The target is a histidine kinase from Burkholderia, possibly a single domain of it.

Target sequence: MRTTKVIEETTVGSRSHVTEAPCDDTAQVIAAVERLNGIDRSTLVFDASDATVMTIGGGNDGRYVVFIASEIDAVLLNLATPEAPADETIELVTGGQRGGYPAQQCVDRATATRAAVYFVSTGGADPRLCWQTG

Starting nanobody, numbered sequentially along its chain: QVQLVESGGGLVQPGGSLRLSCVASGFTFGDDFLNWFRQAPGKEREFVAGVLRLLDKLYYADSVKGRFTVSRDDAKNTVYLQMNSLKPEDTGVYYCKRILLFSADTLWGQGTQVTVSS

Folding the sequences together gives this model.
């Protein structure tokens, strides 16, 4: 596995607390995504080697944003739902802050989880999912 | 206005040292992914070093490990690149870059020239 830990952030008011959790198997990765609730847990980061990270935010009503930054390749990707309405904006909590996201940048839990499981195993973007360059 | 401004470049002999600074204005760095890139003439920009505060982690390209150190001073809203044991192949324009963790937005500075020559 390319990723052996996950970083989780819990926010209460203006305060935040960062914890590490293991991600040694698929069940641990699934559990990490499920802990996101878009309230006090809205930040999940998987760290791969060579300046490559996946970030997942949200959890509000089963909706998420997923990004991969691979700075060695100077690439920033976001996971997409191209079939979502182009003019819809969804309010999510990410990094402990409310923000509006294009619906086409929001994915469901199953899709976010598949992206995370693939990233933890490979350090890369799952080629069967739809990724956009930023 | 949101911007990054690099400074501290110059001409230095092989084996010398420089410290680059990247100052943010119009925003506070926070948990952003803050990176240094460089570009030699006729080449593409390449990653040099970076800091991701949320992970408490520093990243380095293999070509600079042991010679360069990235750091940040949150009170001054500034990221530094300490460059030691400079070589002619370190010559180029050095850029500061910010990536937001939950956005497709990136921000580049205008760059500062570093020239390593006898």
């Amino acid at each position: 596995m390319r990723t052996t830990k996950v970083i989780e952030e819990t926010t209460v008011g203006s305060r935040s607390h960062v914890t590490e959790a293991p991600c040694d198997d698929t069940a641990q990765v699934i559990a990490a995504v499920e802990r996101l609730n878009g309230i006090d847990r809205s930040t999940l980061v998987f760290d791969a080697s060579d300046a490559t990270v996946m970030t997942i935010g949200g959890g509000n009503d089963g909706r998420y944003v997923v990004f991969i930054a691979s700075e060695i390749d100077a690439v920033l990707l976001n996971l997409a739902t191209p079939e979502a309405p182009a003019d819809e904006t969804i309010e999510l909590v990410t990094g402990g802050q409310r923000g509006g996201y294009p619906a086409q940048q929001c994915v469901d839990r199953a899709t976010a989880t598949r992206a995370a499981v693939y990233f933890v195993s490979t350090g890369g973007a799952d080629p069967r999912l739809c990724w956009q360059t930023g | 206005q949101v911007q990054l401004v690099e400074s501290g470049g110059g001409l230095v002999q092989p084996g010398g040292s420089l410290r680059l600074s990247c100052v943010a204005s119009g925003f506070t760095f926070g948990d952003d992914f803050l990176n240094w890139f460089r570009q030699a003439p006729g080449k593409e920009r390449e990653f040099v070093a970076g800091v991701l505060r949320l992970l408490d982690k520093l990243y380095y390209a293999d070509s600079v490990k042991g010679r360069f150190t990235v750091s940040r001073d949150d009170a001054k809203n500034t990221v530094y690149l300490q460059m030691n044991s400079l070589k002619p192949e370190d010559t180029g324009v050095y850029y500061c870059k910010r990536i937001l963790l939950f956005s497709a937005d990136t921000l580049w500075g205008q760059g500062t020239q570093v020239t390593v020559s006898s």

All structures and binding outcomes described here come from computer prediction rather than experiment.

Problem: In round 1, the starting design is the current lead. Its Asn35 (CDR1) rests against target Glu71, and its Ile99 (CDR3) against target Glu71 and Leu76. What do the replacements N35S and I99L do?

Solution: The pair scores about level with the current lead and is not kept. Ser35 only grazes Glu71, while Leu99 lies against target Phe67 and Leu76. Leucine preserves a hydrophobic contact, which may explain the tolerance.

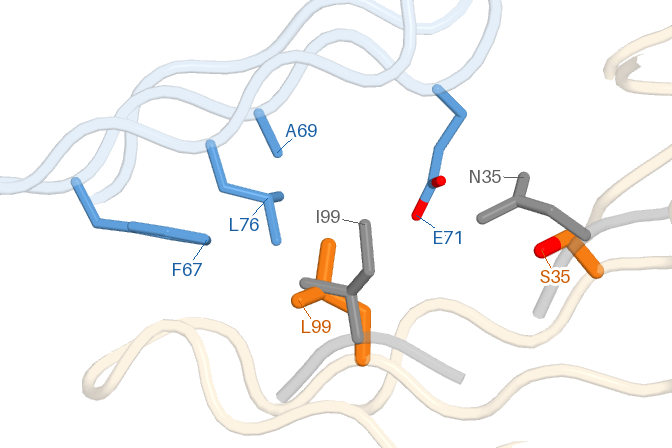
I99L and N35S near target Phe67, Glu71 and Leu76, with old side chains gray, new ones orange and target residues blue. Dashes in these pictures mark polar contacts in a single prediction; the discussion ignores those that don't recur across predictions.

Problem: Binder Ile99 touches target Glu71 and Leu76, and Phe102 (CDR3) nestles among target Thr43, Thr55, Ile56, Gly57, Thr94 and Gly95. How does I99N with F102Y fare?

Solution: It is predicted to diminish binding and is dropped. Asn99 hydrogen-bonds to Glu71 but leaves Leu76, and Tyr102 loses Ile56 and Gly57. Both replacements add polarity where nonpolar packing may matter more.

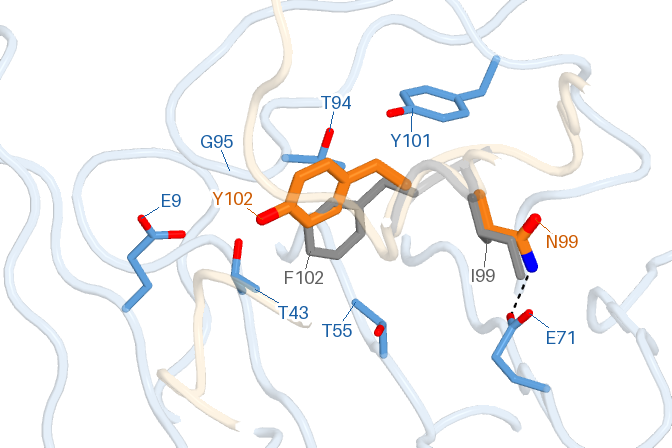
F102Y and I99N with target Thr43, Thr55, Glu71 and Thr94.

Problem: Binder Ala104 (CDR3) only brushes target Phe67, Leu76 and Gly134. What follows from A104G?

Solution: The calculation favors it, making this the current lead. Gly104 itself makes little contact, but binder Ser103 gains a backbone hydrogen bond to target Asn78, and binder Phe33 and Ile99 reach target Ala69 and Phe67, respectively. Glycine's flexibility probably lets the loop settle differently, though some other contacts are lost.

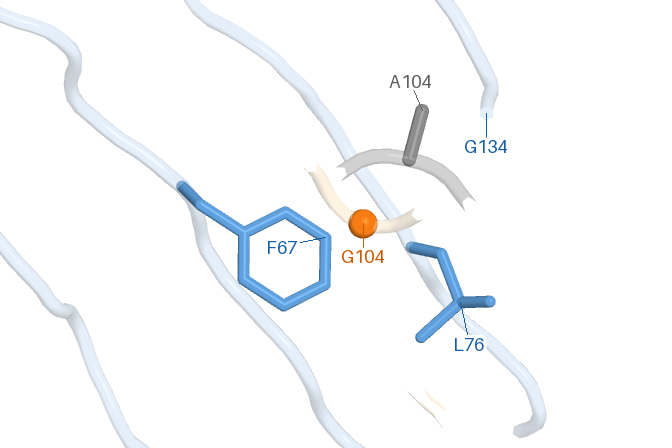
A104G beside target Phe67, Leu76 and Gly134.

Problem: Binder Leu52 (CDR2) grazes target Val53, Ile99 meets target Phe67, Glu71 and Leu76, and Leu100 (CDR3) skims Phe67. What happens with L52I, I99V and L100N?

Solution: The trio scores above the current lead and takes its place. Ile52 sits against Val53, Val99 keeps Phe67 and Leu76, and Asn100 stays peripheral. Binder Lys97, the salt-bridge partner of Glu71, now also packs against it. The shorter valine may make room, but the credit cannot be divided.

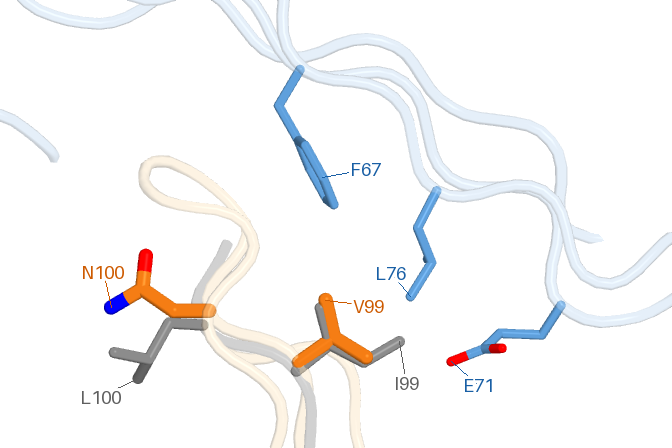
I99V and L100N near target Phe67, Glu71 and Leu76.

Problem: Binder Asn35 hydrogen-bonds to target Glu71, while Phe102 fills the pocket around target Thr55, Gly57 and Thr94. What is the effect of N35D and F102V?

Solution: They are expected to hurt badly and are discarded. Asp35 lies near target Asp73, a like charge, and binder Phe33, Phe37 and Phe47 all part from Glu71. Val102 retains only Thr55 and Thr94. Repulsion and an underfilled pocket could both contribute.

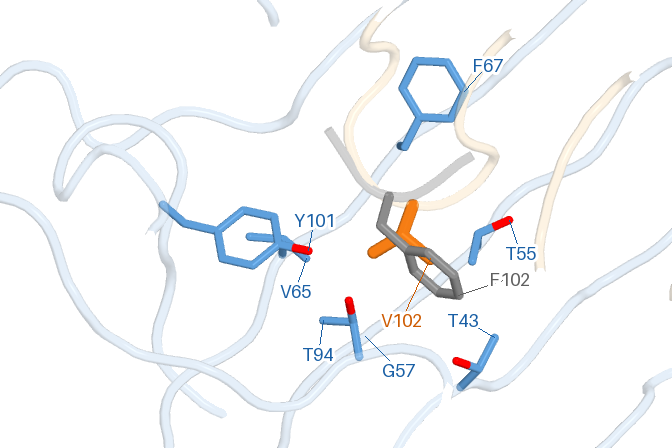
F102V among target Thr43, Thr55, Gly57 and Thr94.

Problem: Binder Phe33 (CDR1) leans on target Ala69 and Glu71. How does the design respond to F33I?

Solution: It scores far below the current lead, which stays. Ile33 keeps Glu71 but loses Ala69, and binder Phe37 and Lys97 stop packing against Glu71. The broad aromatic ring seems to support neighboring contacts in a way that a branched aliphatic side chain cannot.

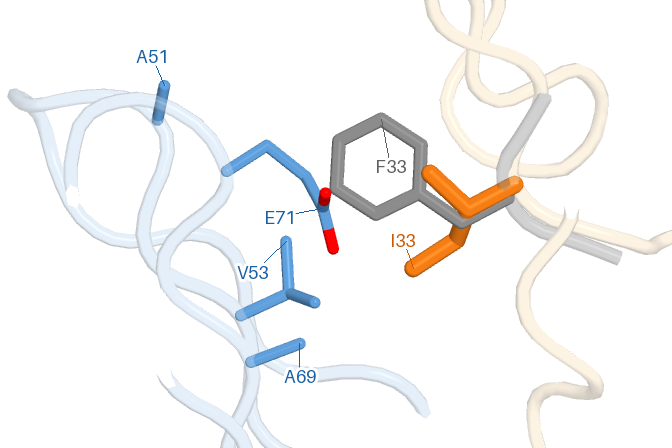
F33I with target Ala51, Val53, Ala69 and Glu71.

Problem: Binder Asp31 (CDR1) sits near the like-charged target Glu9, Asn35 hydrogen-bonds to target Glu71, and Leu101 (CDR3) touches target Thr55 and Phe67. What comes of D31R, N35G and L101E?

Solution: The calculation strongly disfavors the set, which is dropped. The binder cannot be placed reliably, so contacts offer no explanation. Losing the Asn35 side chain or putting a charge at a hydrophobic contact are possible causes.

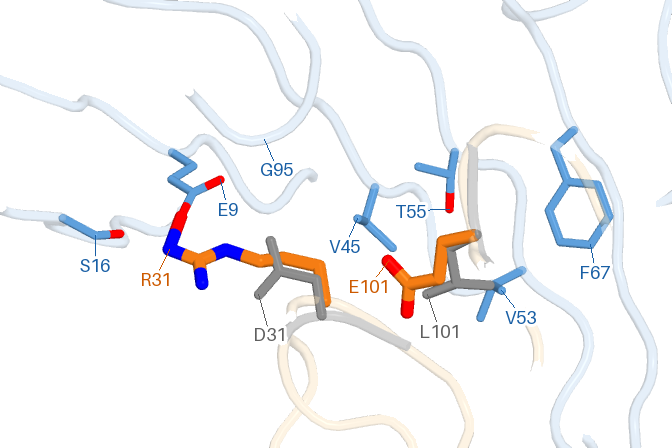
D31R and L101E with target Glu9, Thr55 and Phe67.

Problem: The ring of binder Phe102 touches target Thr43, Thr55, Ile56, Gly57, Thr94, Gly95 and Tyr101. What does F102Q do on its own?

Solution: Binding is predicted to diminish, so phenylalanine stays. Gln102 hydrogen-bonds to Thr43 but packs only against Thr94. The new polar bond apparently cannot repay the loss of the ring's wide contact surface.

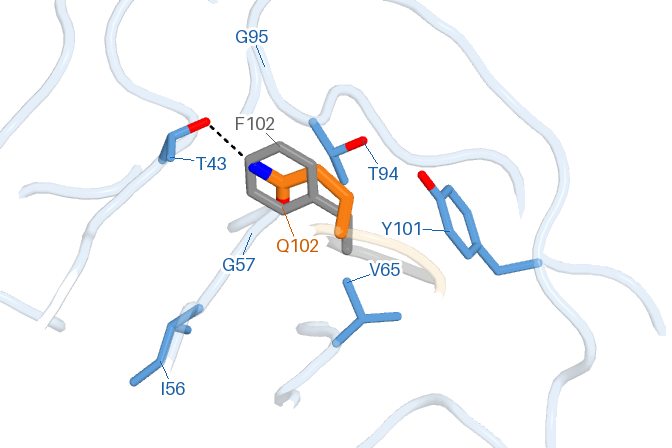
F102Q among target Thr43, Ile56, Gly57 and Thr94.

Problem: Binder Ile52 contacts target Val53, Phe102 occupies its pocket, and Ser103 (CDR3) touches target Tyr101 and bonds through the backbone to target Asn78. Where do I52N, F102G and S103A leave the design?

Solution: It scores well below the current lead and is set aside. Asn52 and Ala103 make only glancing contacts, and Gly102 offers just a backbone hydrogen bond to Tyr101. The emptied pocket is a likely cause, though all three positions lose packing.

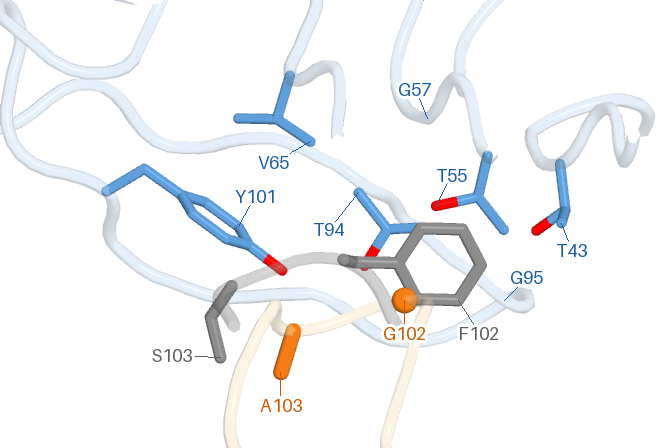
F102G and S103A with target Thr55, Thr94 and Tyr101.

Problem: In CDR2, binder Leu54 lightly touches target Ile7, Glu9, Val18, Thr43 and Val45, and Tyr59 rests on target Ala51. How do L54F and Y59F compare?

Solution: Predicted binding is essentially unchanged, and neither is adopted. Phe54 presses against the residues leucine only skimmed, and Phe59 adds target Ile72. Losses elsewhere, including binder Phe102's contact with target Thr55, may cancel those gains.

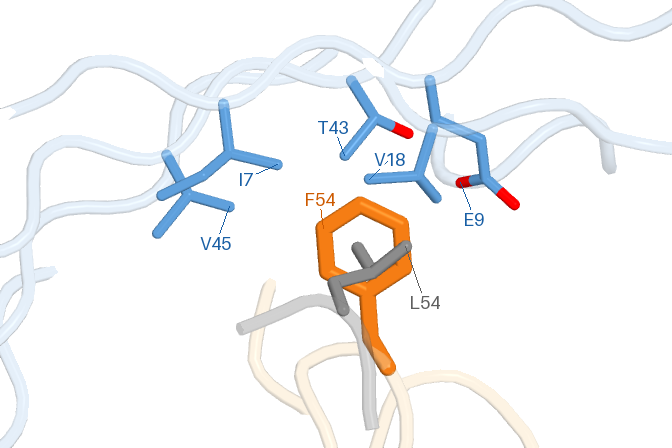
L54F against target Ile7, Glu9, Val18, Thr43 and Val45.

Problem: Binder Asp31 lies close to target Glu9, and Val99 contacts target Phe67 and Leu76. What is the result of D31E with V99I?

Solution: The pair is expected to hurt and is not retained. Glu31 finds no stable partner, Ile99 trades Phe67 for Glu71, and binder Leu101 and Phe102 both lose their packing on target Thr55. The extra bulk at position 99 may displace CDR3, although it is not tested alone.

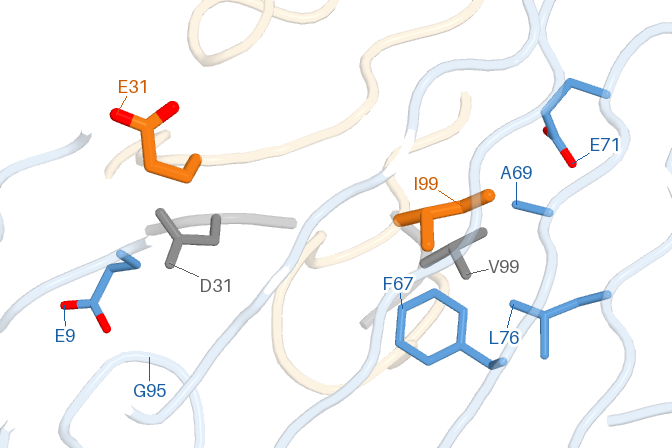
V99I and D31E with target Glu9, Phe67, Glu71 and Leu76.

Problem: Binder Asn100 skims target Phe67, while Ser103 contacts target Asn78 and Tyr101. What do N100L and S103H bring?

Solution: The calculation shows no real preference, so the current lead stands. Leu100 remains marginal, and His103 keeps Tyr101 without the bond to Asn78. Position 100 appears to matter little with either side chain, consistent with its sparse contact.

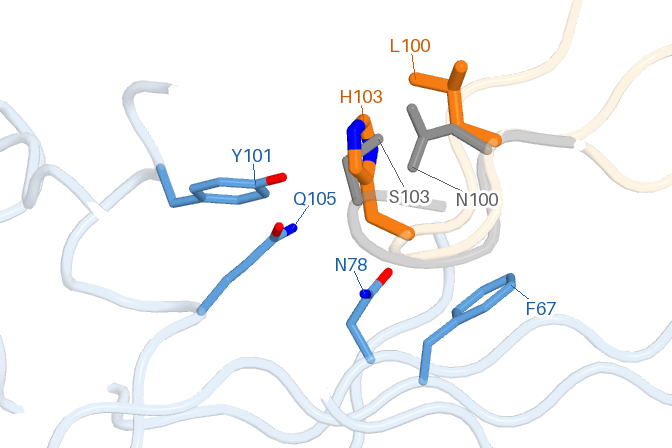
S103H and N100L near target Phe67, Asn78 and Tyr101.

Problem: Binder Tyr59 touches target Ala51, Val99 meets target Phe67 and Leu76, and Asn100 grazes Phe67. How does the combination Y59N, V99D and N100Y perform?

Solution: It is predicted to diminish binding sharply and is rejected. Asn59 and Tyr100 hydrogen-bond to the backbones of target Asp50 and Thr94, respectively, but Asp99 lands near target Glu71. Replacing hydrophobic packing with charge repulsion plausibly outweighs the new bonds.

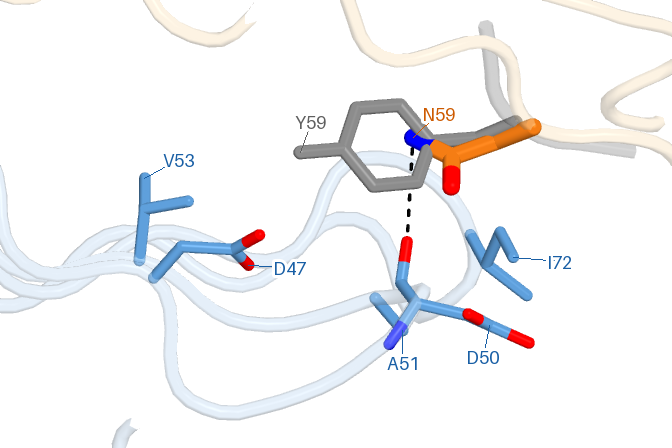
Y59N near target Asp47, Asp50 and Ala51.

Problem: Binder Leu101 lies against target Thr55 and Phe67, with a backbone hydrogen bond to Thr55, and Gly104 brushes Phe67 and target Asn78. What happens with L101K and G104E?

Solution: They are heavily disfavored by the calculation and go no further. Lys101 still touches Thr55 but loses the bond and Phe67, which Glu104 now presses against. Charges probably suit this aromatic patch poorly, and the loop also gives up glycine's flexibility.

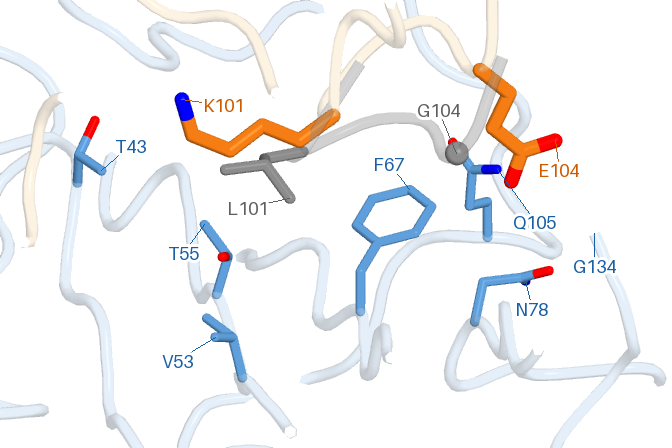
L101K and G104E with target Thr55, Phe67 and Asn78.

Problem: Binder Leu55 (CDR2) covers target Val45, Asp47 and Val53 and makes a backbone hydrogen bond to target Lys5, while Ser103 contacts target Asn78 and Tyr101. What do L55G and S103G do?

Solution: The variant scores below the current lead and is dropped. Both glycines make only faint contacts, and binder Lys57 loses its salt bridge to Asp47. Removing the leucine likely loosens CDR2's hold on the target's strands, though either replacement could contribute.

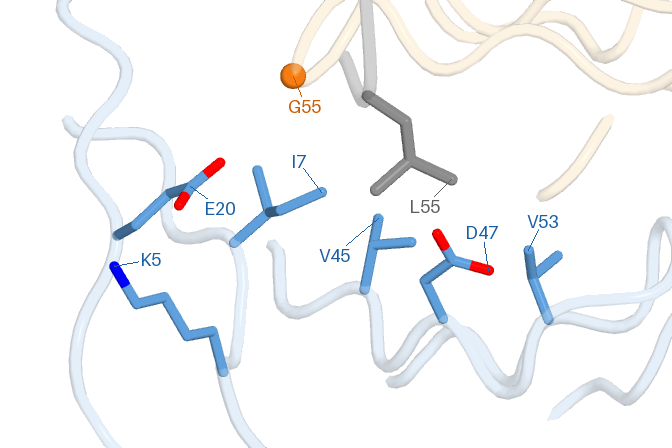
L55G near target Lys5, Ile7, Val45 and Asp47.

Problem: Binder Arg53 (CDR2) grazes target Glu9, Tyr59 rests on target Ala51, and Ser103 contacts target Asn78 and Tyr101. What follows from R53N, Y59I and S103T?

Solution: Together they are expected to hurt greatly and are not kept. Asn53 has no lasting contact, Ile59 keeps Ala51, and Thr103 loses both of serine's partners. Binder Ile52 and Leu55 also lose hydrophobic contacts, suggesting a shifted pose that cannot be traced to one replacement.

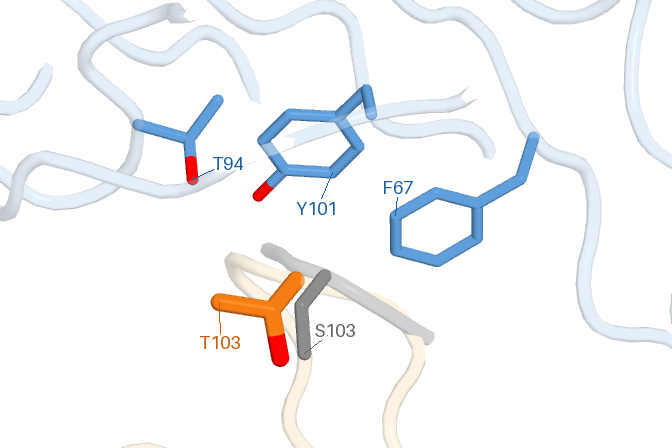
S103T near target Phe67, Thr94 and Tyr101, with the old binder overlaid on the new pose.

Problem: In CDR1, binder Gly30 has no consistent target contact, and Asp31 sits near target Glu9. What is the effect of G30R and D31N?

Solution: The pair is predicted to boost binding and becomes the current lead. Arg30 and Asn31 both hydrogen-bond to the backbone of target Gly95. Arg30 also lies against target Gln97, to which Asn31 hydrogen-bonds. Removing a repulsive charge and engaging this loop probably both help.

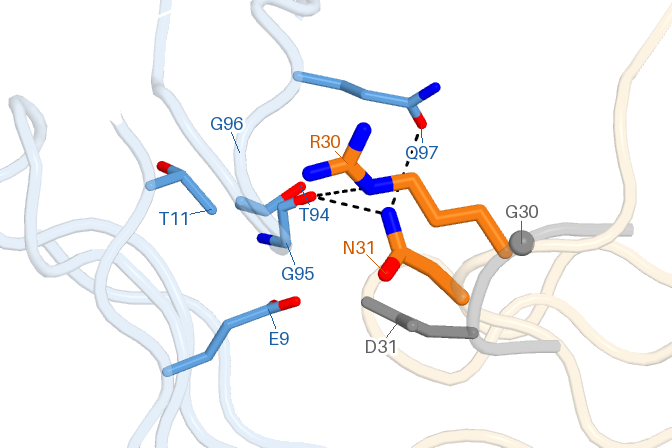
D31N and G30R with target Glu9, Gly95 and Gln97.

This last design is the best overall. It carries G30R, D31N, L52I, I99V, L100N and A104G, scores far above the starting nanobody and has a confidently predicted interface.

Final sequence: QVQLVESGGGLVQPGGSLRLSCVASGFTFRNDFLNWFRQAPGKEREFVAGVIRLLDKLYYADSVKGRFTVSRDDAKNTVYLQMNSLKPEDTGVYYCKRVNLFSGDTLWGQGTQVTVSS

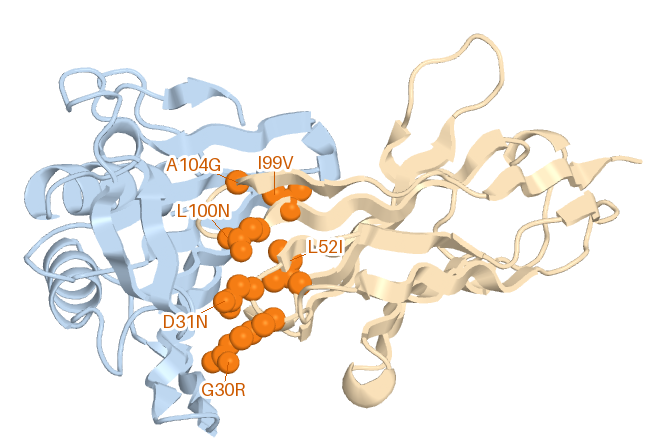
The final complex, with the target pale blue, the binder pale orange and side chains that differ from the start as orange spheres.

The predictions favor a binder that surrounds target Glu71, with phenylalanines at 33, 37 and 47, a hydrogen bond from Asn35 and a salt bridge from Lys97. They also favor binder Phe102 in the pocket around target Thr55, Gly57 and Thr94. Single replacements give the firmest evidence, supporting Phe33, Phe102 and a flexible Gly104.

Across the target's strands, the preferred binder side chains are hydrophobic: Ile52 on Val53, Leu55 on Ile7 and Val45, a compact Val99 on Phe67 and Leu76, and Leu101 on Thr55. Binder Arg53 and Lys57 complement target Glu9 and Asp47, while Arg30 and Asn31 supply hydrogen bonds to the Gly95 loop.

The calculation disfavors designs with acidic residues near target Glu9, Glu71 or Asp73, charges beside target Phe67, or smaller or more polar substitutes for binder Phe102. Extra hydrogen bonds are not expected to help when they cost hydrophobic packing.